# Substitutions in an antibody Fv against bleomycin resistance protein

Target, bleomycin resistance protein: MMRRAFPVIYTRDVERAVDFYAGLLGFEEQYRFPAHGEAGYVGLRRDQADLGIVHESSPQQMIGATMGDGPRFELFVYVDDVDASIESMRTAGVTVLRAADDMPWGERVASVSDPDGNPVTLAAPTAASLP

Starting heavy chain (HC) and light chain (LC), each numbered sequentially: VH: QVQLQESGAELVRPGASVKLSCKASGYTFTSAVMNWVKQRPGQGLEWIGNIIAYDDDTNYNQKFKDKATLTVDKSSNTAYIQLSSPTSEDSAVYYCTRGQNGRSYWGQGTTLTVSA VL: DIQLTQSPALMSASPGEKVTMTCSASSSVNLFYWYQQKPRSSPKPWIYLASRLASGVPARFSGSGSGTSYSLTISSMEAEDAATYYCQQITGSLVTFGGGTKLELK

Computed backbone of the complex, before any changes:
Amino acid sequence: MMRRAFPVIYTRDVERAVDFYAGLLGFEEQYRFPAHGEAGYVGLRRDQADLGIVHESSPQQMIGATMGDGPRFELFVYVDDVDASIESMRTAGVTVLRAADDMPWGERVASVSDPDGNPVTLAAPTAASLP
Amino acid sequence: QVQLQESGAELVRPGASVKLSCKASGYTFTSAVMNWVKQRPGQGLEWIGNIIAYDDDTNYNQKFKDKATLTVDKSSNTAYIQLSSPTSEDSAVYYCTRGQNGRSYWGQGTTLTVSA
Amino acid sequence: DIQLTQSPALMSASPGEKVTMTCSASSSVNLFYWYQQKPRSSPKPWIYLASRLASGVPARFSGSGSGTSYSLTISSMEAEDAATYYCQQITGSLVTFGGGTKLELK
């Protein structure tokens, strides 16, 4: 019986990925393994969304996987203020992939890169689309 | 390991322009943000400004906008701060710091003394 | 334009005491940091992104807060914790430091 699904990202550096998702994007750490020292796994949650962080050696050891050549997915994260978020992140040394822009569907979006080059899109309703 | 190596102590006369350097190593110089921070003897920390190495975009504390000029040399991974018309008020330790993905790395500081 | 006010400016604590210091912002800030500085040394990153401990920082330290109010807590004071602590914020393209809290061993 399946209950829920969530993504797990593979990272070169678990603590750097946690800095990004927990420290910059507000995900909350739920568990880690091992509990002391450098973690190989960290479970994160933002509202009802779970996100797993695992060191890239794990899939290599478990299933013989090699890391891919580029993004096939992106993470889409709703925030209160897209412009303020990306500018503060840029000042903190995060790579901005696409500057904030208003989309035809009524959202303002911008895109940043996580420490492994994975795209993350930040979004909020535009001022014009608010009631 | 990220390392920031700052230039050595400087003693200058009032009015003589001075340029301090900060060489970065142990990382890719693509999205790094280099900051400069001033600390006078017995005083707190003051942010001077920063420069994004990739596109030379600069941001300054308004207090220092006419005093400091920030530049980078990408080929040597070196950031610079030039202080115009130094006075005794500019005597301080100058730190370079690097922001990367929410973390901060600090150099050892360069002492500048502006003599009378 | 965001001002950071650290309180108290000076405090002392005996070994084993719980220590809490605060940093208040004049308006809401996005990213927040703490630094430890001892005499004749450069500031050391201590707590980054409000609550994350820098490498080598003892687990007795913690950071918390959001918006305009942030705190640093030492659960049990040790002699080596005597230092000056500075808070820092990033909001948009601007960076600000607080005036510092000097913590002395009693």
């Amino acid at each position: 019986m399946m209950r829920r699904a969530f993504p797990v990202i593979y990272t070169r550096d678990v603590e750097r990925a946690v800095d990004f998702y927990a420290g910059l994007l507000g995900f909350e750490e739920q568990y880690r393994f091992p509990a002391h020292g450098e973690a190989g796994y960290v479970g994160l949650r933002r509202d009802q969304a779970d996100l797993g962080i695992v060191h890239e050696s794990s899939p290599q050891q478990m299933i013989g996987a090699t890391m891919g050549d580029g993004p096939r997915f992106e993470l889409f994260v709703y925030v209160d203020d897209v412009d303020a978020s990306i500018e503060s992140m840029r000042t903190a040394g995060v790579t901005v992939l696409r500057a904030a822009d208003d989309m035809p569907w009524g959202e303002r979006v911008a895109s940043v890169s996580d420490p492994d080059g994975n795209p993350v899109t930040l979004a909020a309703p535009t001022a014009a689309s608010l009631p | 390991q990220v390392q920031l190596q700052e230039s050595g102590a400087e003693l200058v006369r009032p009015g003589a322009s001075v340029k301090l350097s900060c060489k970065a190593s142990g990382y890719t110089f693509t999205s790094a943000v280099m900051n400069w921070v001033k600390q006078r003897p017995g005083q707190g920390l003051e942010w001077i400004g920063n420069i994004i190495a990739y596109d030379d975009d600069t941001n300054y504390n308004q207090k220092f906008k006419d005093k400091a000029t920030l530049t980078v040399d990408k080929s040597s991974n070196t950031a610079y701060i030039q202080l115009s018309s130094p006075t005794s008020e500019d005597s301080a330790v100058y730190y370079c710091t690097r922001g990367q993905n929410g973390r901060s790395y600090w150099g050892q500081g360069t002492t500048l003394t502006v003599s009378a | 334009d965001i001002q950071l006010t650290q309180s108290p400016a000076l405090m002392s604590a005996s070994p084993g005491e719980k220590v809490t210091m605060t940093c208040s912002a004049s308006s809401s800030v996005n990213l927040f940091y703490w630094y430890q500085q001892k005499p004749r040394s450069s500031p050391k990153p201590w707590i980054y992104l409000a609550s994350r401990l820098a490498s080598g920082v003892p687990a007795r330290f913690s950071g918390s807060g959001s918006g305009t109010s942030y705190s640093l807590t030492i659960s049990s004071m040790e002699a080596e914790d005597a230092a000056t602590y500075y808070c820092q914020q990033i909001t948009g393209s601007l960076v600000t430091f607080g005036g510092g809290t000097k913590l002395e061993l009693k």

None of these binders has been made or tested, so every structure and outcome here is a computed prediction.

## HC V33G, HC N101R, LC R52S and LC S93L

This mutant changes HC V to G at position 33, HC N to R at 101, LC R to S at 52 and LC S to L at 93. The predicted change in binding is a decrease, so the starting design remains the incumbent.

Originally, LC R52 forms salt bridges with target E15 and D19, and HC N101 makes backbone hydrogen bonds with target A92 and G93. Losing the salt bridges is a plausible cost, but the mutant cannot be placed reliably and no substitution is isolated.

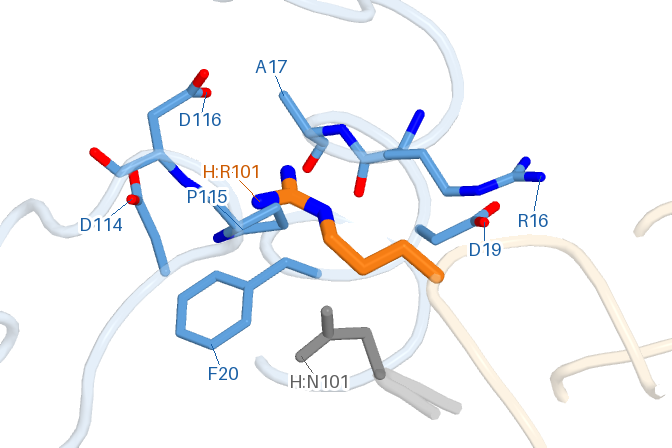
HC N101R, laid onto the earlier pose near target R16, D19, F20 and P115, with the old side chain gray, the new one orange and target residues blue. Only one of the repeated predictions is pictured each time, with dashes for its possible hydrogen bonds; the text goes by what most predictions agree on, which may be fewer bonds.

## HC I52Y

Changing I to Y at HC position 52 gives a better predicted binder, which becomes the incumbent.

Both residues lie against target R90, whose flat, charged end may suit an aromatic partner. Nearby, HC V33 settles against target R90 and T91, and LC S93 now hydrogen-bonds to target E87, while HC D55 loses its salt bridge with R90. The gain may partly reflect this rearrangement.

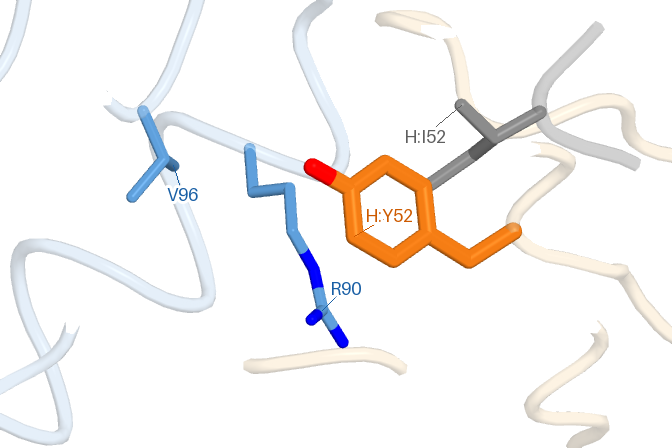
HC I52Y with target R90 and V96.

## LC R52W

Against the incumbent, R to W at LC position 52 is predicted to bind far more weakly and is dropped.

The arginine rests on target V18 and D19 and pairs its charge with E15 and D19. Tryptophan is bulky and neutral, probably a poor match for this acidic helix. The mutant has no dependable bound structure.

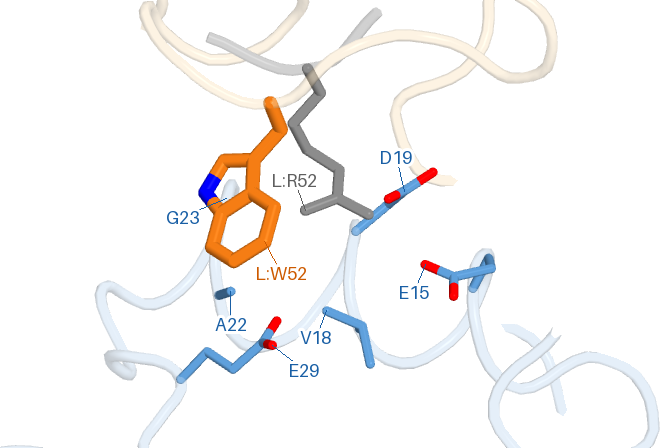
LC R52W with target E15, V18 and D19.

## LC Y48W, I90V, S93D and V95A

Here the LC takes Y to W at position 48, I to V at 90, S to D at 93 and V to A at 95. Together they sharply lower predicted affinity, and the incumbent stays.

With no reliable pose, only the old contacts offer clues. LC Y48 hydrogen-bonds to target D19, LC I90 covers target T91 and A92, and LC S93 hydrogen-bonds to target E87. The set may disturb all of these, and aspartate could repel E87.

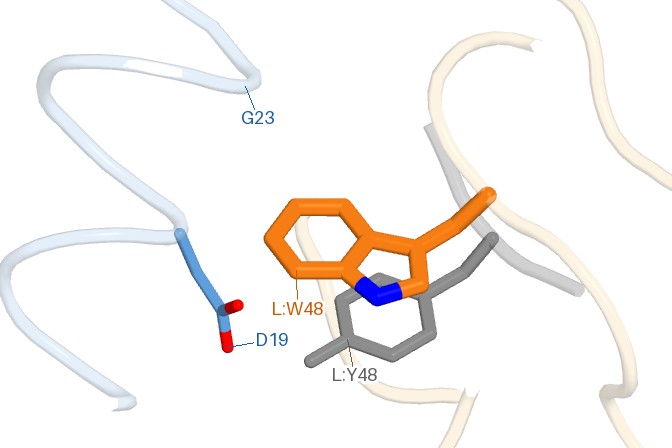
LC Y48W, laid onto the earlier pose, with target D19 and G23.

## LC S93I

The mutant with S to I at LC position 93 is expected to grip the target less tightly and is not kept.

Isoleucine still touches target E87 but cannot supply serine's hydrogen bond. Offering a carboxylate a hydrocarbon in place of a hydroxyl likely explains the loss.

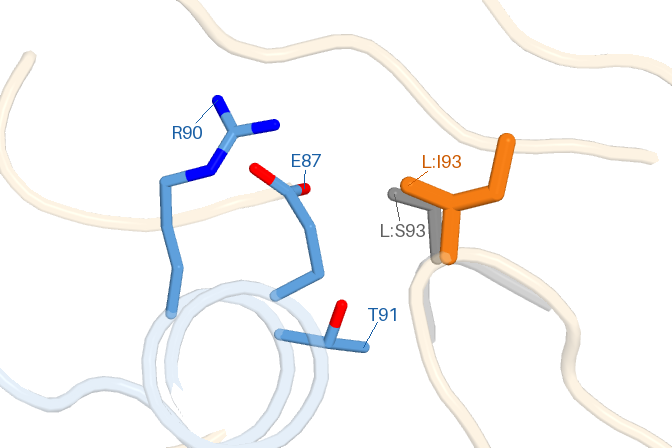
LC S93I with target E87, R90 and T91.

## HC Y52E, HC G99R, HC R103D and LC Y48F

Introduced into the incumbent, HC Y to E at position 52, HC G to R at 99, HC R to D at 103 and LC Y to F at 48 produce a large predicted loss in binding. None is carried forward.

Target D19 ordinarily receives a salt bridge from HC R103 and a hydrogen bond from LC Y48. Reversing that charge and deleting that hydroxyl could both hurt, as could removing the ring beside target R90. The mutant's placement is too uncertain to tell.

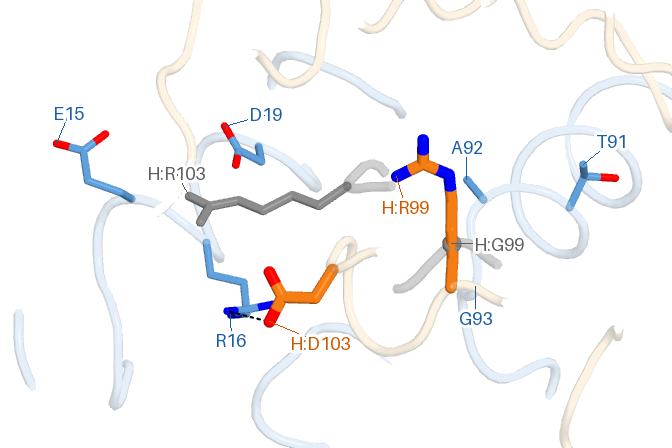
HC R103D and G99R with target R16, D19, A92 and G93.

## HC Y52F

For Y to F at HC position 52, the computed change in binding is a large decrease. Tyrosine stays.

Only a hydroxyl is removed, yet no trustworthy pose emerges. An aromatic ring beside target R90 is therefore apparently insufficient. The tyrosine shows no hydrogen bond to the target, and isoleucine is tolerated here, so the contacts do not explain this result.

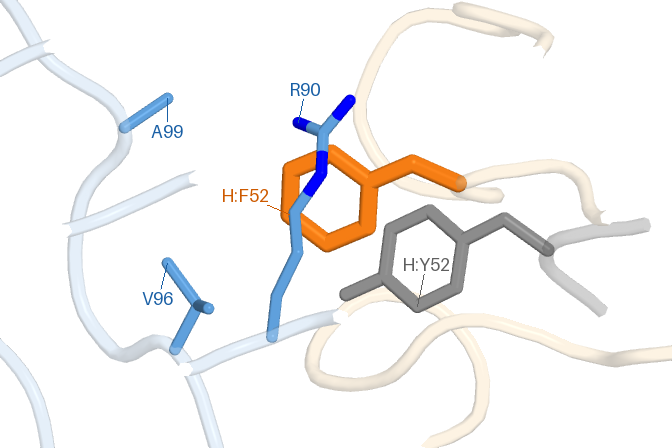
HC Y52F with target R90, V96 and A99.

## LC Y33H

Changing Y to H at LC position 33 makes a far worse predicted binder, and the incumbent stands.

The tyrosine only grazes target A92, and the mutant cannot be positioned with confidence. Direct contact does not account for such a loss; the tyrosine may instead support neighbouring binder loops.

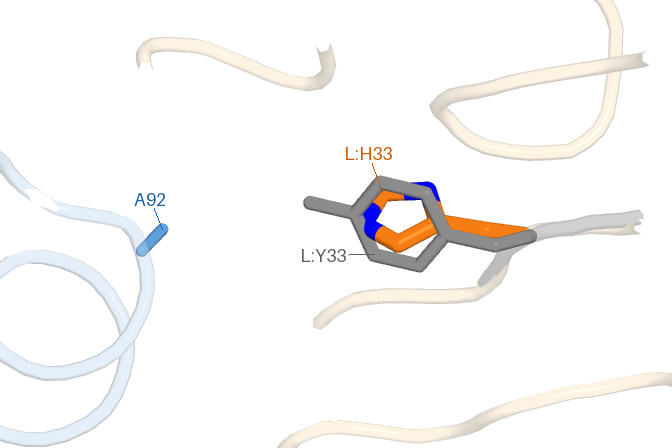
LC Y33H with target A92.

## HC Y52F, HC Q100E, LC R52S and LC G92S

This mutant combines HC Y to F at position 52, HC Q to E at 100, LC R to S at 52 and LC G to S at 92. Compared with the incumbent, its modelled binding is much weaker, and it is discarded.

Its bound arrangement is unresolved. HC Y52F is already damaging alone, and LC S52 lacks the charge that pairs with target E15 and D19. A side chain at LC 92 might also disturb the glycine's backbone hydrogen bonds to target S88 and T91.

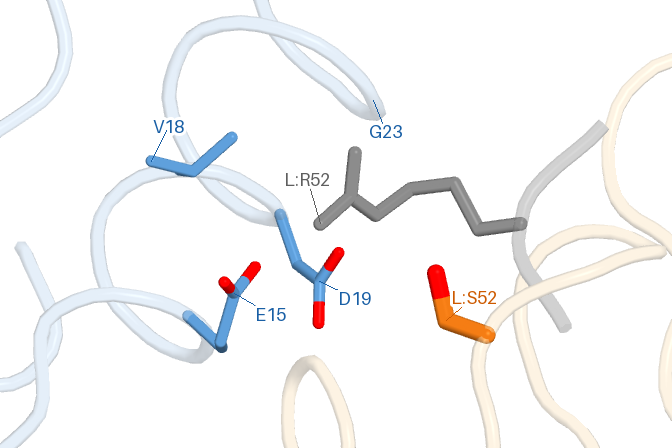
LC R52S with target E15, V18 and D19.

## LC L31F

Substituting L to F at LC position 31 raises predicted affinity, making this mutant the incumbent.

Leucine contacts target L24 and S88. Phenylalanine keeps both and also reaches M89 and A92, apparently filling a largely nonpolar patch between helices more fully. The gain comes despite the loss of a backbone hydrogen bond between HC Q100 and target A92.

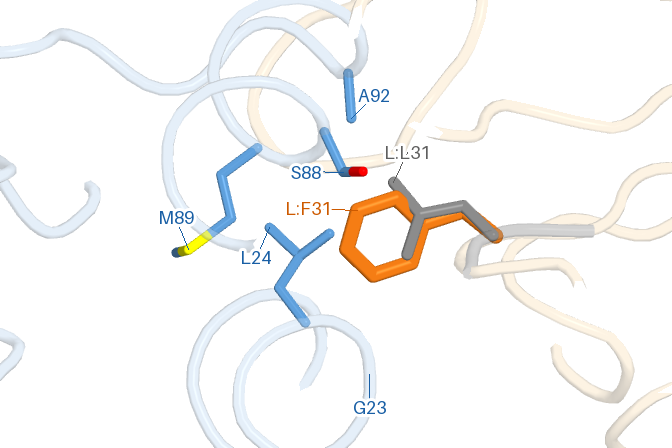
LC L31F with target L24, S88, M89 and A92.

## HC G99Q, HC G102N, LC L49Y and LC R52G

With HC G to Q at position 99, HC G to N at 102, LC L to Y at 49 and LC R to G at 52, the binder is predicted to hold the target far less tightly. The incumbent is unchanged.

HC Q99 gains packing against target A92, and LC Y49 keeps leucine's partners. However, LC G52 gives up the salt bridges to target E15 and D19, and HC N102 trades a backbone bond with target A92 for a hydrogen bond to D19. HC N101 also loses its bond to target G93. These losses probably outweigh the new contacts, though their shares are unknown.

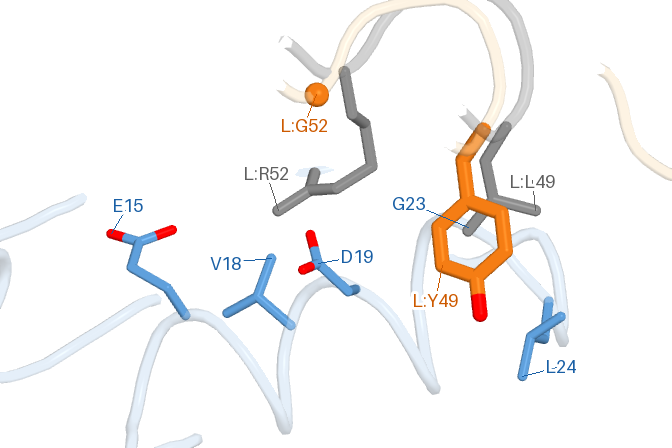
LC L49Y and R52G with target E15, V18, D19, G23 and L24.

## HC V33Y

Placed in the incumbent, V to Y at HC position 33 produces a loss in computed binding, so valine stays.

Tyrosine retains valine's packing against target R90 and T91 and adds hydrogen bonds to E87 and R90. The contacts alone do not explain the loss; crowding or the cost of burying polar groups might.

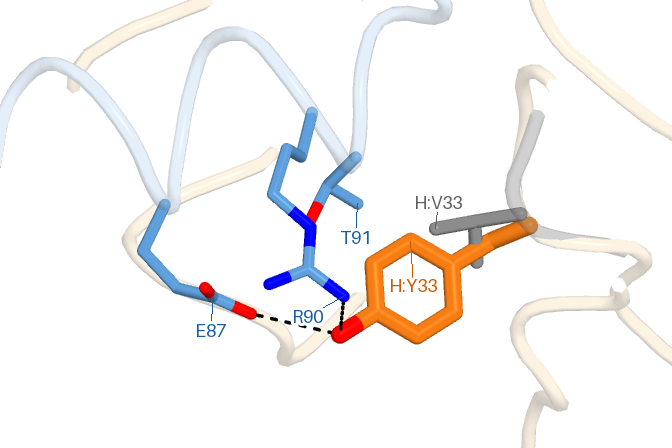
HC V33Y with target E87, R90 and T91.

## HC A32Q, D57E, G99L and Q100E

The HC takes A to Q at position 32, D to E at 57, G to L at 99 and Q to E at 100. The predicted change in binding is an increase, and all four enter the incumbent.

Where alanine has no stable contact, HC Q32 hydrogen-bonds to target T95 and the backbone of G93. HC L99 presses against target A92, which glycine hardly reaches. HC E57 preserves the salt bridge to target R90, though it lies near the like-charged E87, and HC E100 remains peripheral. HC V33 loses its packing against target T91. HC Q32 and L99 are plausible contributors, but neither is tried alone.

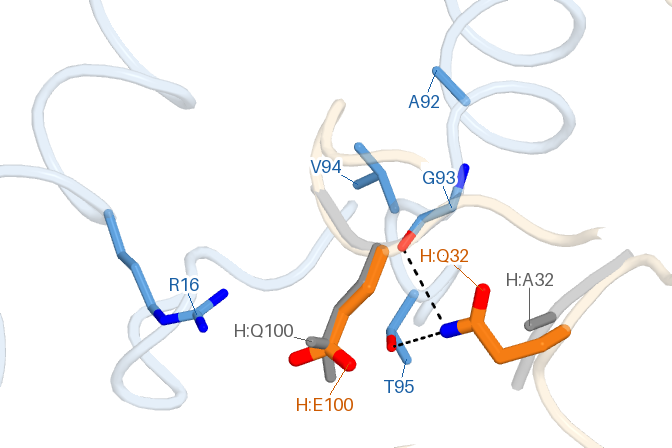
HC A32Q and Q100E with target R16, A92, G93 and T95.

## LC F31L

Reverting F to L at LC position 31 gives a worse predicted binder, so phenylalanine is retained.

Leucine keeps target L24 and A92 but loses S88 and M89. Elsewhere, HC Q32 loses its bond to target T95 and LC I90 its packing against A92, although LC S93 gains a bond to target R90. The larger ring again appears to fit better.

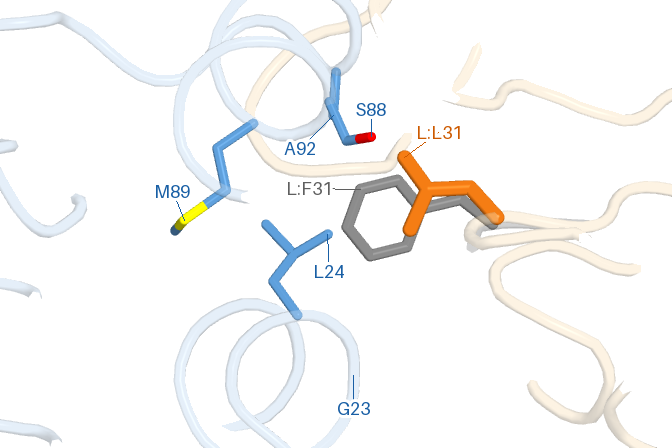
LC F31L with target L24, S88, M89 and A92.

## LC V95I

Relative to the incumbent, V to I at LC position 95 is about equivalent in predicted binding and is not adopted.

The extra carbon turns a glancing contact with target T91 into packing, seemingly too small a change to matter.

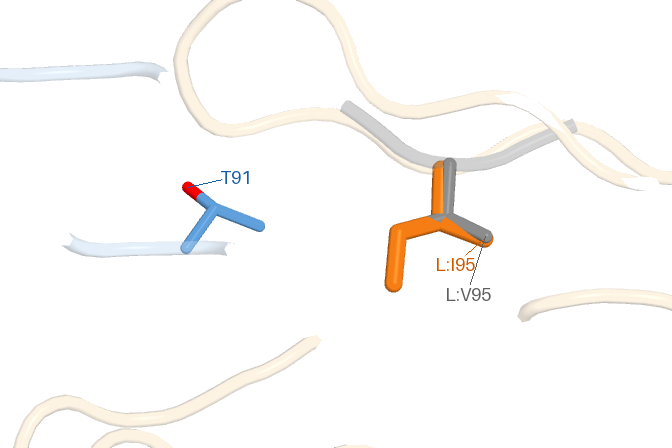
LC V95I with target T91.

## The final design and what the target favors

The best design carries HC A32Q, I52Y, D57E, G99L and Q100E with LC L31F. It is predicted to bind far better than the start, with a confidently modelled interface.

Final sequences: VH: QVQLQESGAELVRPGASVKLSCKASGYTFTSQVMNWVKQRPGQGLEWIGNIYAYDDETNYNQKFKDKATLTVDKSSNTAYIQLSSPTSEDSAVYYCTRLENGRSYWGQGTTLTVSA VL: DIQLTQSPALMSASPGEKVTMTCSASSSVNFFYWYQQKPRSSPKPWIYLASRLASGVPARFSGSGSGTSYSLTISSMEAEDAATYYCQQITGSLVTFGGGTKLELK

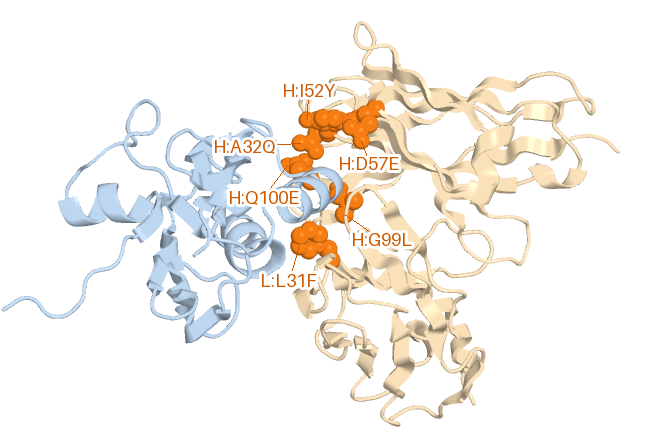
The final complex, with the target pale blue, the binder pale orange and side chains that differ from the start as orange spheres.

Around target D19, the predictions favor positive charge and hydrogen-bond donors: LC R52, HC R103 and LC Y48. Every mutant replacing LC R52 fares worse, while the other two are changed only in combinations. The nonpolar patch at target L24, M89 and A92 favors phenylalanine at LC 31, flanked by aliphatic LC L49, LC I90 and HC L99.

At target R90, the predictions favor tyrosine specifically at HC 52, with compact valine at HC 33 and an acid at HC 57. Target S88 to T95 offers hydrogen bonds to HC Q32 and to the backbones of HC N101, HC G102 and LC G92.

The predictions argue against stripping charge from the partners of target D19, putting isoleucine at LC 93 beside target E87, or assuming that a residue with little contact, such as LC Y33, is free to change. Added contacts alone do not ensure better predicted binding.